The target is a flavodoxin family protein from Phascolarctobacterium succinatutens.

Target sequence: MNNGKKILVAYFSWSGNTKAVAEEIHKQVGGDIAEIVPATPYSETYSVTVAKAKAEQAAGTRPAISTKIADFEQYDTIYLGYPNWWGNMPMPVATFIDTYKMSGKKVAPFFTHGGGGVQRCMSDLEARVQGAKFTYYLCLSGSSAKNSQGEITSWVKKTQN

Starting minibinder sequence: SEEEYRKVDGLSEEELAEFAERLEEARRELRRRGIKRPTKIPVEELERILAEKFPGDPPAVLIAVKLQILYPPDQ

Computed backbone of the complex, before any changes:
Amino acid sequence: MNNGKKILVAYFSWSGNTKAVAEEIHKQVGGDIAEIVPATPYSETYSVTVAKAKAEQAAGTRPAISTKIADFEQYDTIYLGYPNWWGNMPMPVATFIDTYKMSGKKVAPFFTHGGGGVQRCMSDLEARVQGAKFTYYLCLSGSSAKNSQGEITSWVKKTQN
Amino acid sequence: SEEEYRKVDGLSEEELAEFAERLEEARRELRRRGIKRPTKIPVEELERILAEKFPGDPPAVLIAVKLQILYPPDQ
């Protein structure tokens, strides 16, 4: 029974590292989980995907997503996660946050990276999602994502206050 | 640096296509040189390798290649 505090774990992942973090968070916090899915998949070829990602970011493109969240207003807390692409947010996530307004909700951001850390992921998210009550963010190396349960547990406890 | 990321934001569609090709070529070249951990290569060494391999390419394209070798997206 979903009374009061309803939780959504929403994430975008290209190759699975962010997905692994999202699934571990979901295991710990419960609620619903949803993948942000581009309607047109990115190439499996790394160089093609990163070039397209840069073009989308530079142009401000909102690629269509096939993700559908019924009754998004029900959620009080959103765990929102994605990889650091070019220092920032992948544009399917921008489509998601344009579609599903998070003003007034608690938002717990989590990021994975290939070596750059958080860079502009948190500041850009704050700029795009005004009126959200942000918790501390989690930032993990993608290579360590599947072995980060202890760090995730510590962070989740901080988000639950 | 943030300045380098801003320079890369200015790449044209044609330059992005070049970037994608150059990134694949650079990754092959690093493997040919026996560099197994590209994210750990000293920045100056990587810059030298890219300048030697791609002497006529636009600087912003080479910056984009460098950034993606040192700070690749999460896989």

All structures and binding effects here are computed, not measured, and may be mistaken.

## Mutant 1

In terms of predicted binding, changing the binder's Phe19 to Leu, Glu24 to Asp and Gln68 to Lys is a step backward from the starting design. Originally, Phe19 rests against target Val50, Ala51 and Trp86, Glu24 hydrogen-bonds to target Ser47, and Gln68 bonds to target Tyr46 beside Val50 and Trp86. The mutant cannot be placed reliably. Burying a lysine among those hydrophobic groups is a plausible cost, though the replacements are not separated.

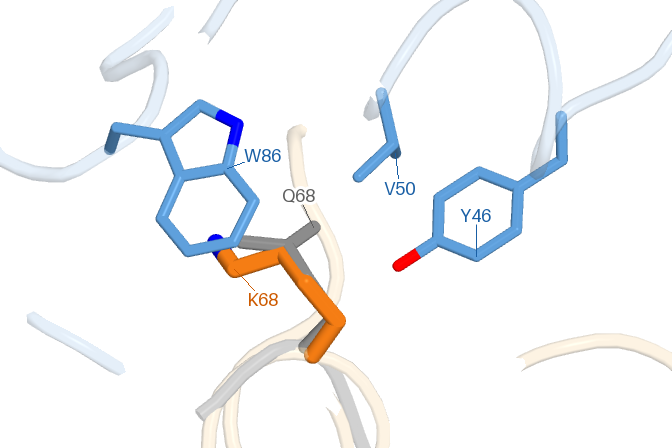
Binder Gln68 to Lys, with the old side chain gray, the new one orange, and target Tyr46, Val50 and Trp86 blue. Only one of the repeated predictions is pictured each time, with dashes for its possible hydrogen bonds; the description keeps to bonds found in a majority of the models.

## Mutant 2

The computed outcome of Asp9 to Leu, Phe19 to Gln and Pro73 to Phe is a large loss of binding. With no trustworthy complex, only the old contacts offer clues. Leucine cannot keep Asp9's salt bridge to target Lys54, glutamine makes a hydrophobic contact polar, and phenylalanine may crowd Pro73's seat against target Tyr46, Val50 and Trp85.

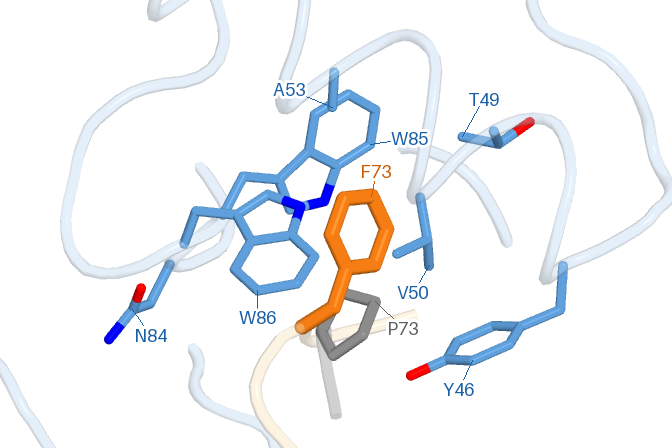
Binder Pro73 to Phe among target Tyr46, Val50, Trp85 and Trp86.

## Mutant 3

Introduced together, Tyr5 to Met, Glu24 to Leu and Tyr71 to Gly are a severe setback for modelled binding. The binder gives up the groups that hydrogen-bond to target Gln119 and Ser47, along with the ring lying on target Gly116. Its new position is uncertain, and any of these losses could contribute.

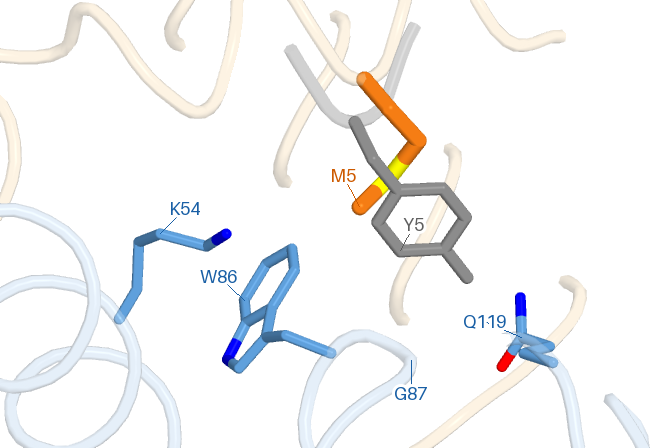
Binder Tyr5 to Met near target Trp86 and Gln119.

## Mutant 4

Asp74 to Gly is predicted to strengthen binding greatly. The aspartate looks well connected, hydrogen-bonding to target Asn17, Thr18 and Thr112. Glycine trades those contacts for main-chain hydrogen bonds to target Asn84 and Trp85. Next door, binder Gln75 gains backbone bonds to target Ser13 and Trp14 while giving up a bond to Ser15.

My reading is that stripping water from the carboxylate costs more than its bonds repay, and that glycine lets the binder's tail settle among the target loops. This mutant becomes the current lead.

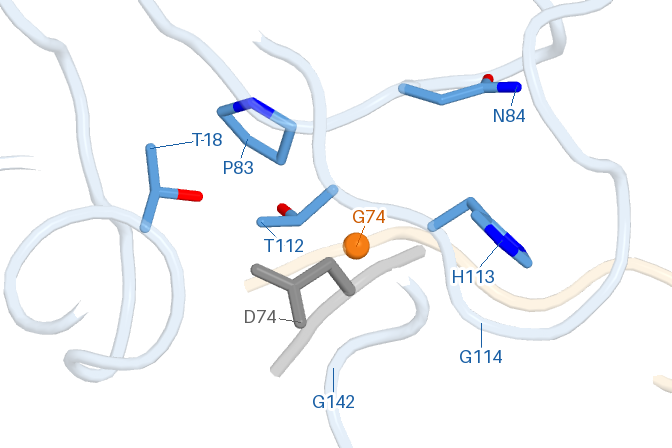
Binder Asp74 to Gly with target Thr18, Pro83, Asn84 and Thr112.

## Mutant 5

All told, the mutant with Leu16 to Arg, Arg27 to Phe and Pro72 to Ala is expected to bind far more weakly than the current lead. No dependable arrangement emerges. Leu16 normally lies against target Lys54 and Ala55, where arginine could be repelled, and Arg27 leans on target Tyr46. Pro72 bonds through its backbone to target Gly114, a geometry the more flexible alanine may hold less well.

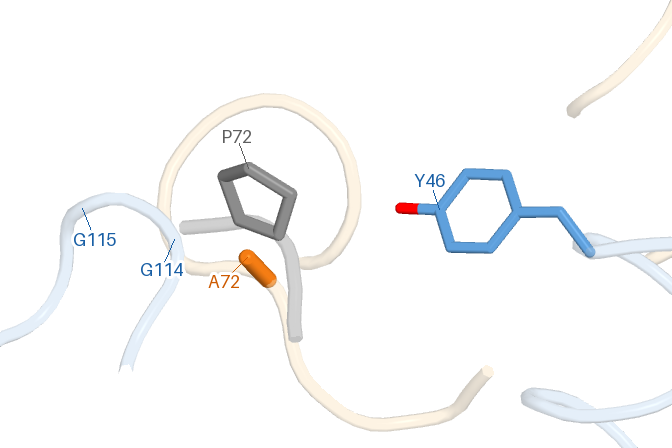
Binder Pro72 to Ala, overlaid on the earlier design's pose, with target Tyr46, Gly114 and Gly115.

## Mutant 6

Glu2 to Tyr is worth a look, because it hardly moves predicted binding. Glutamate forms a salt bridge with target Arg120, whereas tyrosine simply lies against it. Either the charge pair adds little or the ring makes up for it. The current lead keeps Glu2.

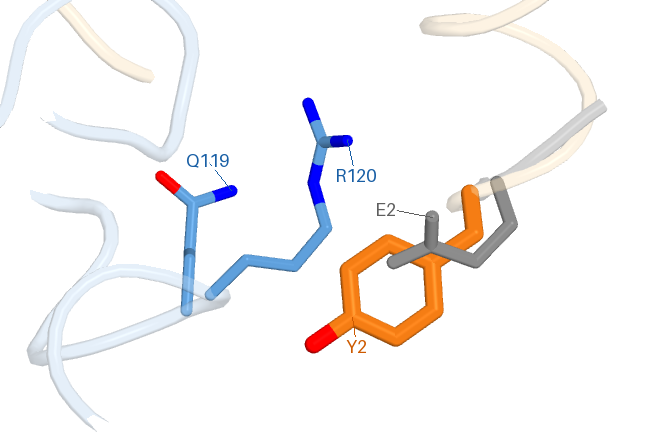
Binder Glu2 to Tyr beside target Gln119 and Arg120.

## Mutant 7

For modelled binding, Glu2 to Asp, Val8 to Leu and Leu23 to Phe together are a step down from the current lead. The shorter Asp2 scarcely reaches target Arg120. Leu8 still meets target Lys54 and Trp86, and Phe23 still meets target Tyr46 and Ser47, but binder Gln68 loses its hydrogen bonding to that tyrosine. Since the previous mutant tolerates losing the salt bridge, I suspect the added bulk disturbs the fit.

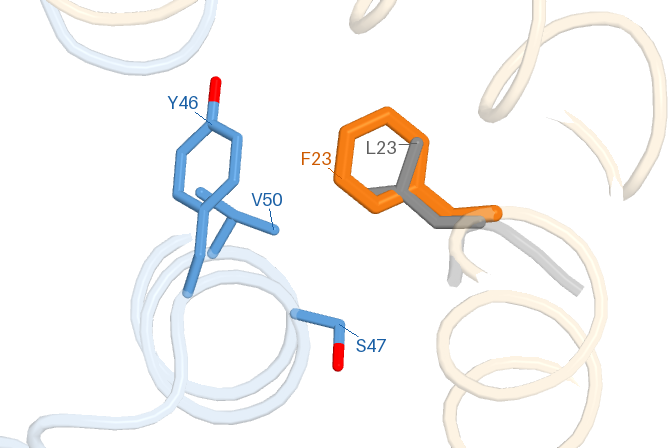
Binder Leu23 to Phe with target Tyr46, Ser47 and Val50.

## Mutant 8

The predicted outcome of Pro73 to Leu is a gain in binding. Leucine keeps proline's contacts with target Tyr46, Val50 and Trp85 and adds a backbone hydrogen bond to Tyr46. Unlike proline, it has an amide hydrogen to donate, and its side chain may fill this hydrophobic recess better. That apparently outweighs losses elsewhere, including the backbone bond between binder Pro72 and target Gly114. Leu73 joins Gly74 in the current lead.

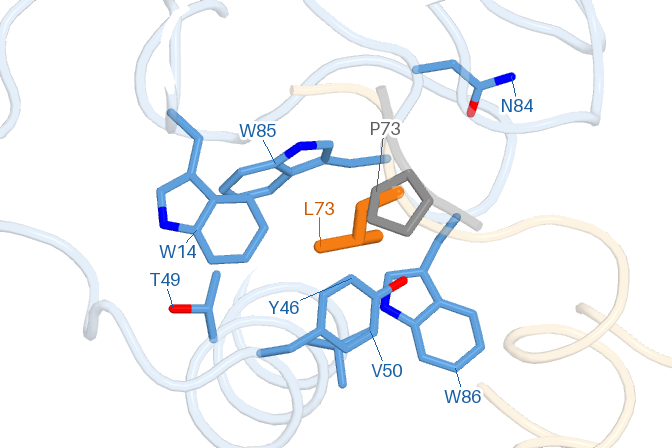
Binder Pro73 to Leu among target Tyr46, Thr49, Val50, Trp85 and Trp86.

## Mutant 9

Introduced into the current lead, Asp9 to Tyr, Ala20 to Glu and Gly74 to Val are a major setback for predicted binding. The mutant has no convincing placement. It removes the charge paired with target Lys54, enlarges a small residue facing target Ser47, and puts a branched side chain where the tail approaches target Asn84 and Trp85. Each could plausibly hurt.

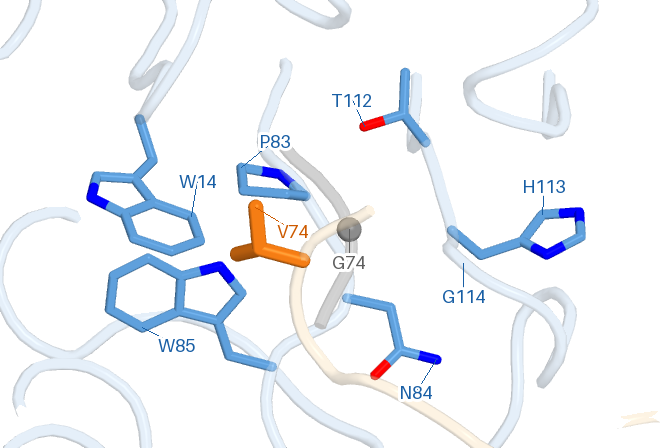
Binder Gly74 to Val, superimposed on the earlier design's pose, with target Pro83, Asn84 and Trp85.

## Mutant 10

Together, Phe19 to Leu, Asp57 to Ser and Gln68 to Ala are predicted to strengthen binding. Leu19 keeps target Ala51 and Trp86 but lets go of Val50, while Ala68 sheds glutamine's side-chain contacts and bonds to target Tyr46 through its backbone. Neighbours take up the slack: binder Leu23 reaches target Ser47 and Val50, and binder Leu67 reaches target Trp86. Position 57 makes no lasting contact either way.

Smaller side chains may let the helices seat better, though no single replacement can be credited. All three enter the current lead. Leu19 also appears in mutant 1, so its effect should not be judged from either combination alone.

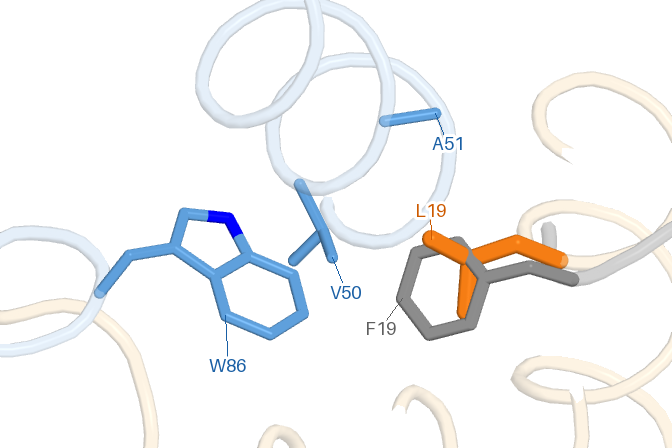
Binder Phe19 to Leu with target Val50, Ala51 and Trp86.

## Mutant 11

Overall, the mutant carrying Tyr5 to Trp, Arg27 to Lys and Leu73 to Ile is computed to bind much more weakly. Trp5 still touches target Trp86 but loses the hydrogen bond to Gln119, and Lys27 stays on target Tyr46. Ile73, which branches nearer the backbone than leucine, picks up target Trp14 while losing Thr49 and Trp86. Binder Leu67 and Tyr71 also lose contacts, suggesting that similar chemistry cannot substitute for shape here.

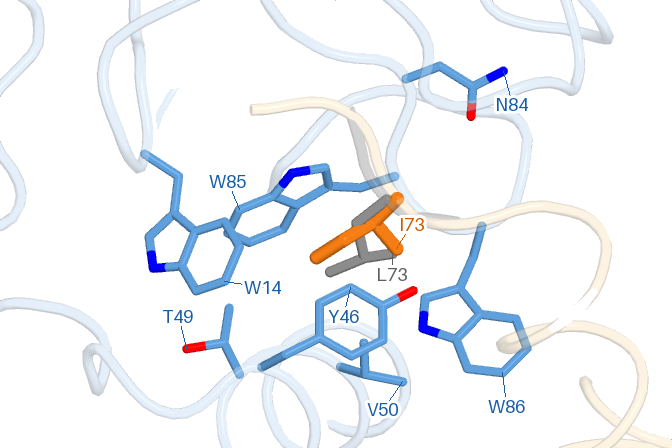
Binder Leu73 to Ile among target Trp14, Tyr46, Thr49, Val50 and Trp86.

## Mutant 12

The combination of Tyr5 to Val, Ala68 to Trp and Leu73 to Trp deserves a look, because it sharply impairs predicted binding. The bound geometry is unresolved. Both tryptophans replace residues next to target Tyr46, so overcrowding seems likely, and valine cannot supply Tyr5's hydrogen bond to target Gln119.

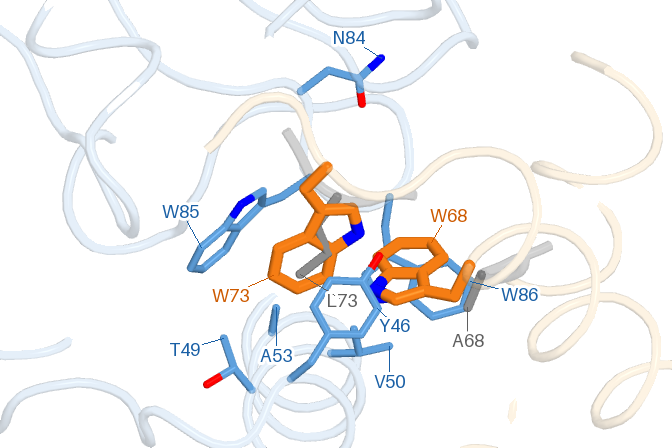
Binder Leu73 to Trp and Ala68 to Trp with target Tyr46, Val50, Trp85 and Trp86.

## Mutant 13

In terms of computed binding, Tyr5 to Arg, Pro72 to Val and Leu73 to Arg are a long step backward. The new residues only graze the target. Gone are Tyr5's hold on target Trp86, Pro72's bond to target Gly114 and Leu73's hydrophobic contacts, and binder Gly74 loses its bond to target Asn84. A charged arginine is probably ill suited to the recess that leucine fills.

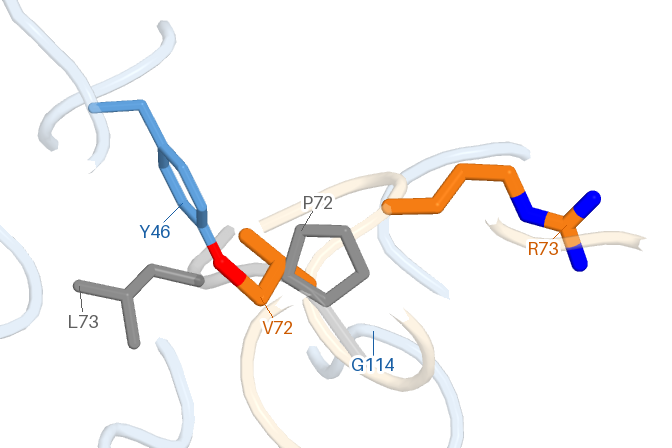
Binder Leu73 to Arg and Pro72 to Val near target Tyr46 and Gly114, with the old binder overlaid on the new pose.

## Mutant 14

The expected outcome of Tyr5 to Arg, Pro38 to Phe and Gly74 to Asp is a loss of binding. Arg5 exchanges tyrosine's contacts for a positive charge close to target Arg120, while position 38 stays out of the interface. Asp74 regains bonds to target Asn17 and Thr112 and keeps glycine's backbone bonds, yet binder Leu67, Tyr71 and Leu73 lose packing. Added hydrogen bonds evidently do not guarantee a better design.

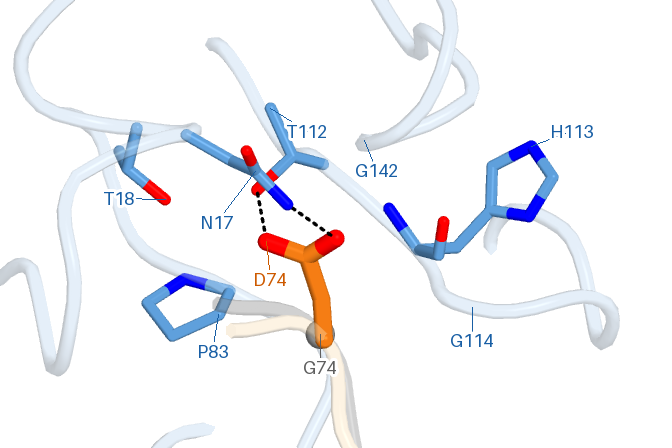
Binder Gly74 to Asp with target Asn17, Pro83, Thr112 and His113.

## Mutant 15

Placed in this binder, Tyr5 to Leu, Tyr71 to Phe and Gly74 to Asp are a heavy setback for modelled binding. Leu5 touches target Trp86 but cannot bond to Gln119, and Phe71 merely brushes target Gly115 and Gly116. Asp74 again reaches target Asn17 and Thr112, this time without the backbone bond to Asn84. Binder Leu73 also comes off target Tyr46 and Thr49, suggesting a poorly seated tail.

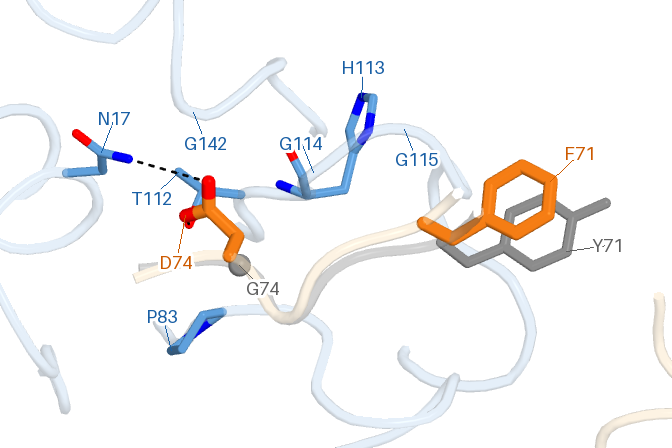
Binder Gly74 to Asp and Tyr71 to Phe with target Asn17, Thr112, Gly114 and Gly115.

## Mutant 16

Lys7 to Met is predicted to leave binding essentially unchanged. Neither side chain at this position in the first helix engages the target consistently, which probably explains why removing the charge matters so little. The current lead retains Lys7.

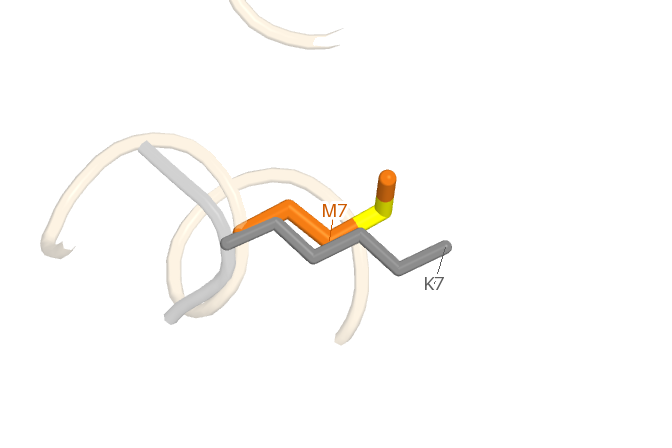
Binder Lys7 to Met, with no target residue near enough to draw.

## Mutant 17

On balance, the Leu70 to Val mutant is expected to bind about as well as the current lead. Position 70, in the fourth helix, has no persistent target contact before or after. Binder Ala68 picks up target Val50 without evident benefit, and the replacement is not kept.

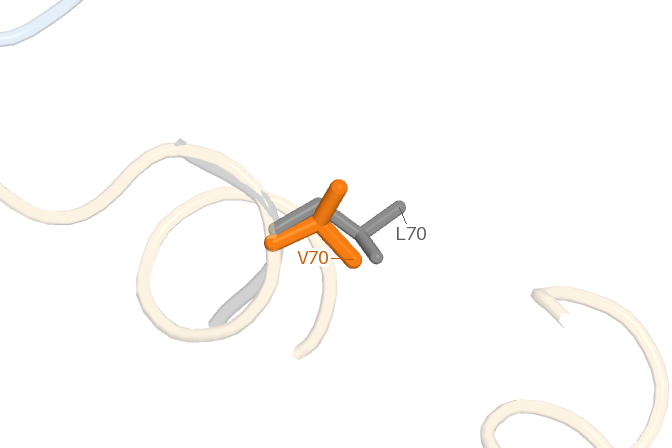
Binder Leu70 to Val, with no target residue within drawing range.

## Mutant 18

The set of Val8 to Thr, Glu24 to Ser and Arg27 to Ala merits a look, because it improves predicted binding. Where valine only skims target Lys54 and Trp86, the similarly sized threonine hydrogen-bonds to Lys54. Ser24 preserves the bond to target Ser47 with a shorter, neutral side chain, and Ala27 gives up contact with target Tyr46.

Some contacts elsewhere lapse too, including binder Leu67 on target Trp86. The new bond and the lower cost of ordering short side chains may compensate, but their shares are unknown. All three replacements are kept.

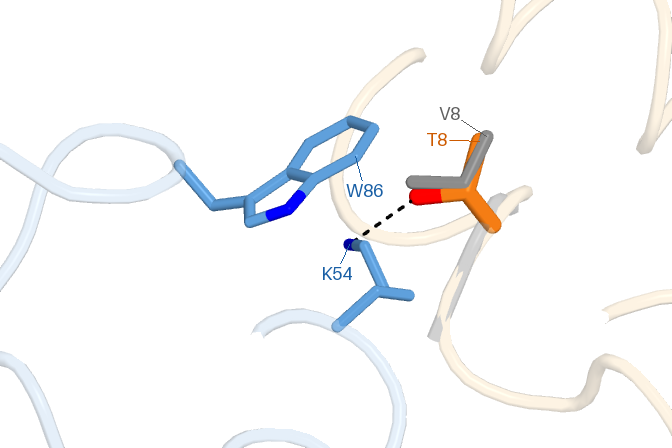
Binder Val8 to Thr beside target Lys54 and Trp86.

## What the target wants

Mutant 18 is the best design overall and is predicted to bind far better than the start. It carries Thr8, Leu19, Ser24, Ala27, Ser57, Ala68, Leu73 and Gly74.

Final sequence: SEEEYRKTDGLSEEELAELAERLSEAARELRRRGIKRPTKIPVEELERILAEKFPGSPPAVLIAVKLAILYPLGQ

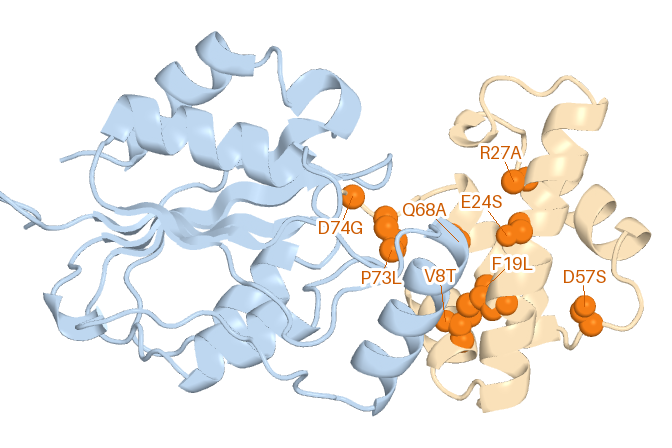
The final complex, with the target pale blue, the binder pale orange, and side chains that differ from the start as orange spheres.

The predictions favor a binder tail that lays its backbone along the target's loops. The firmest evidence, from single replacements, supports glycine at binder position 74, bonding to target Asn84 and Trp85, and leucine at 73, nestled among target Tyr46, Thr49, Val50, Trp85 and Trp86. Around them, binder Tyr71 and Pro72 meet target Gly116 and Gly114, and binder Gln75 bonds along target Ser13 to Gly16.

On the helices, where the evidence comes mostly from combinations, the predictions favor small or medium hydrophobic residues. Binder Leu16, Leu19, Ala20 and Leu23 cover the target helix from Tyr46 to Ala55, and binder Ala64 and Ala68 sit against target Trp86. Binder Tyr5 both touches that tryptophan and bonds to target Gln119, and every mutant replacing it fares worse, though never with that change alone. Short polar side chains complete the interface, with binder Thr8 and Asp9 facing target Lys54 and binder Ser24 facing target Ser47. The salt bridge from binder Glu2 appears replaceable.

The predictions disfavor combinations that put aspartate or valine at binder position 74, an aromatic residue, arginine or isoleucine at 73, lysine or tryptophan at 68, or positive charge beside target Lys54 or Arg120.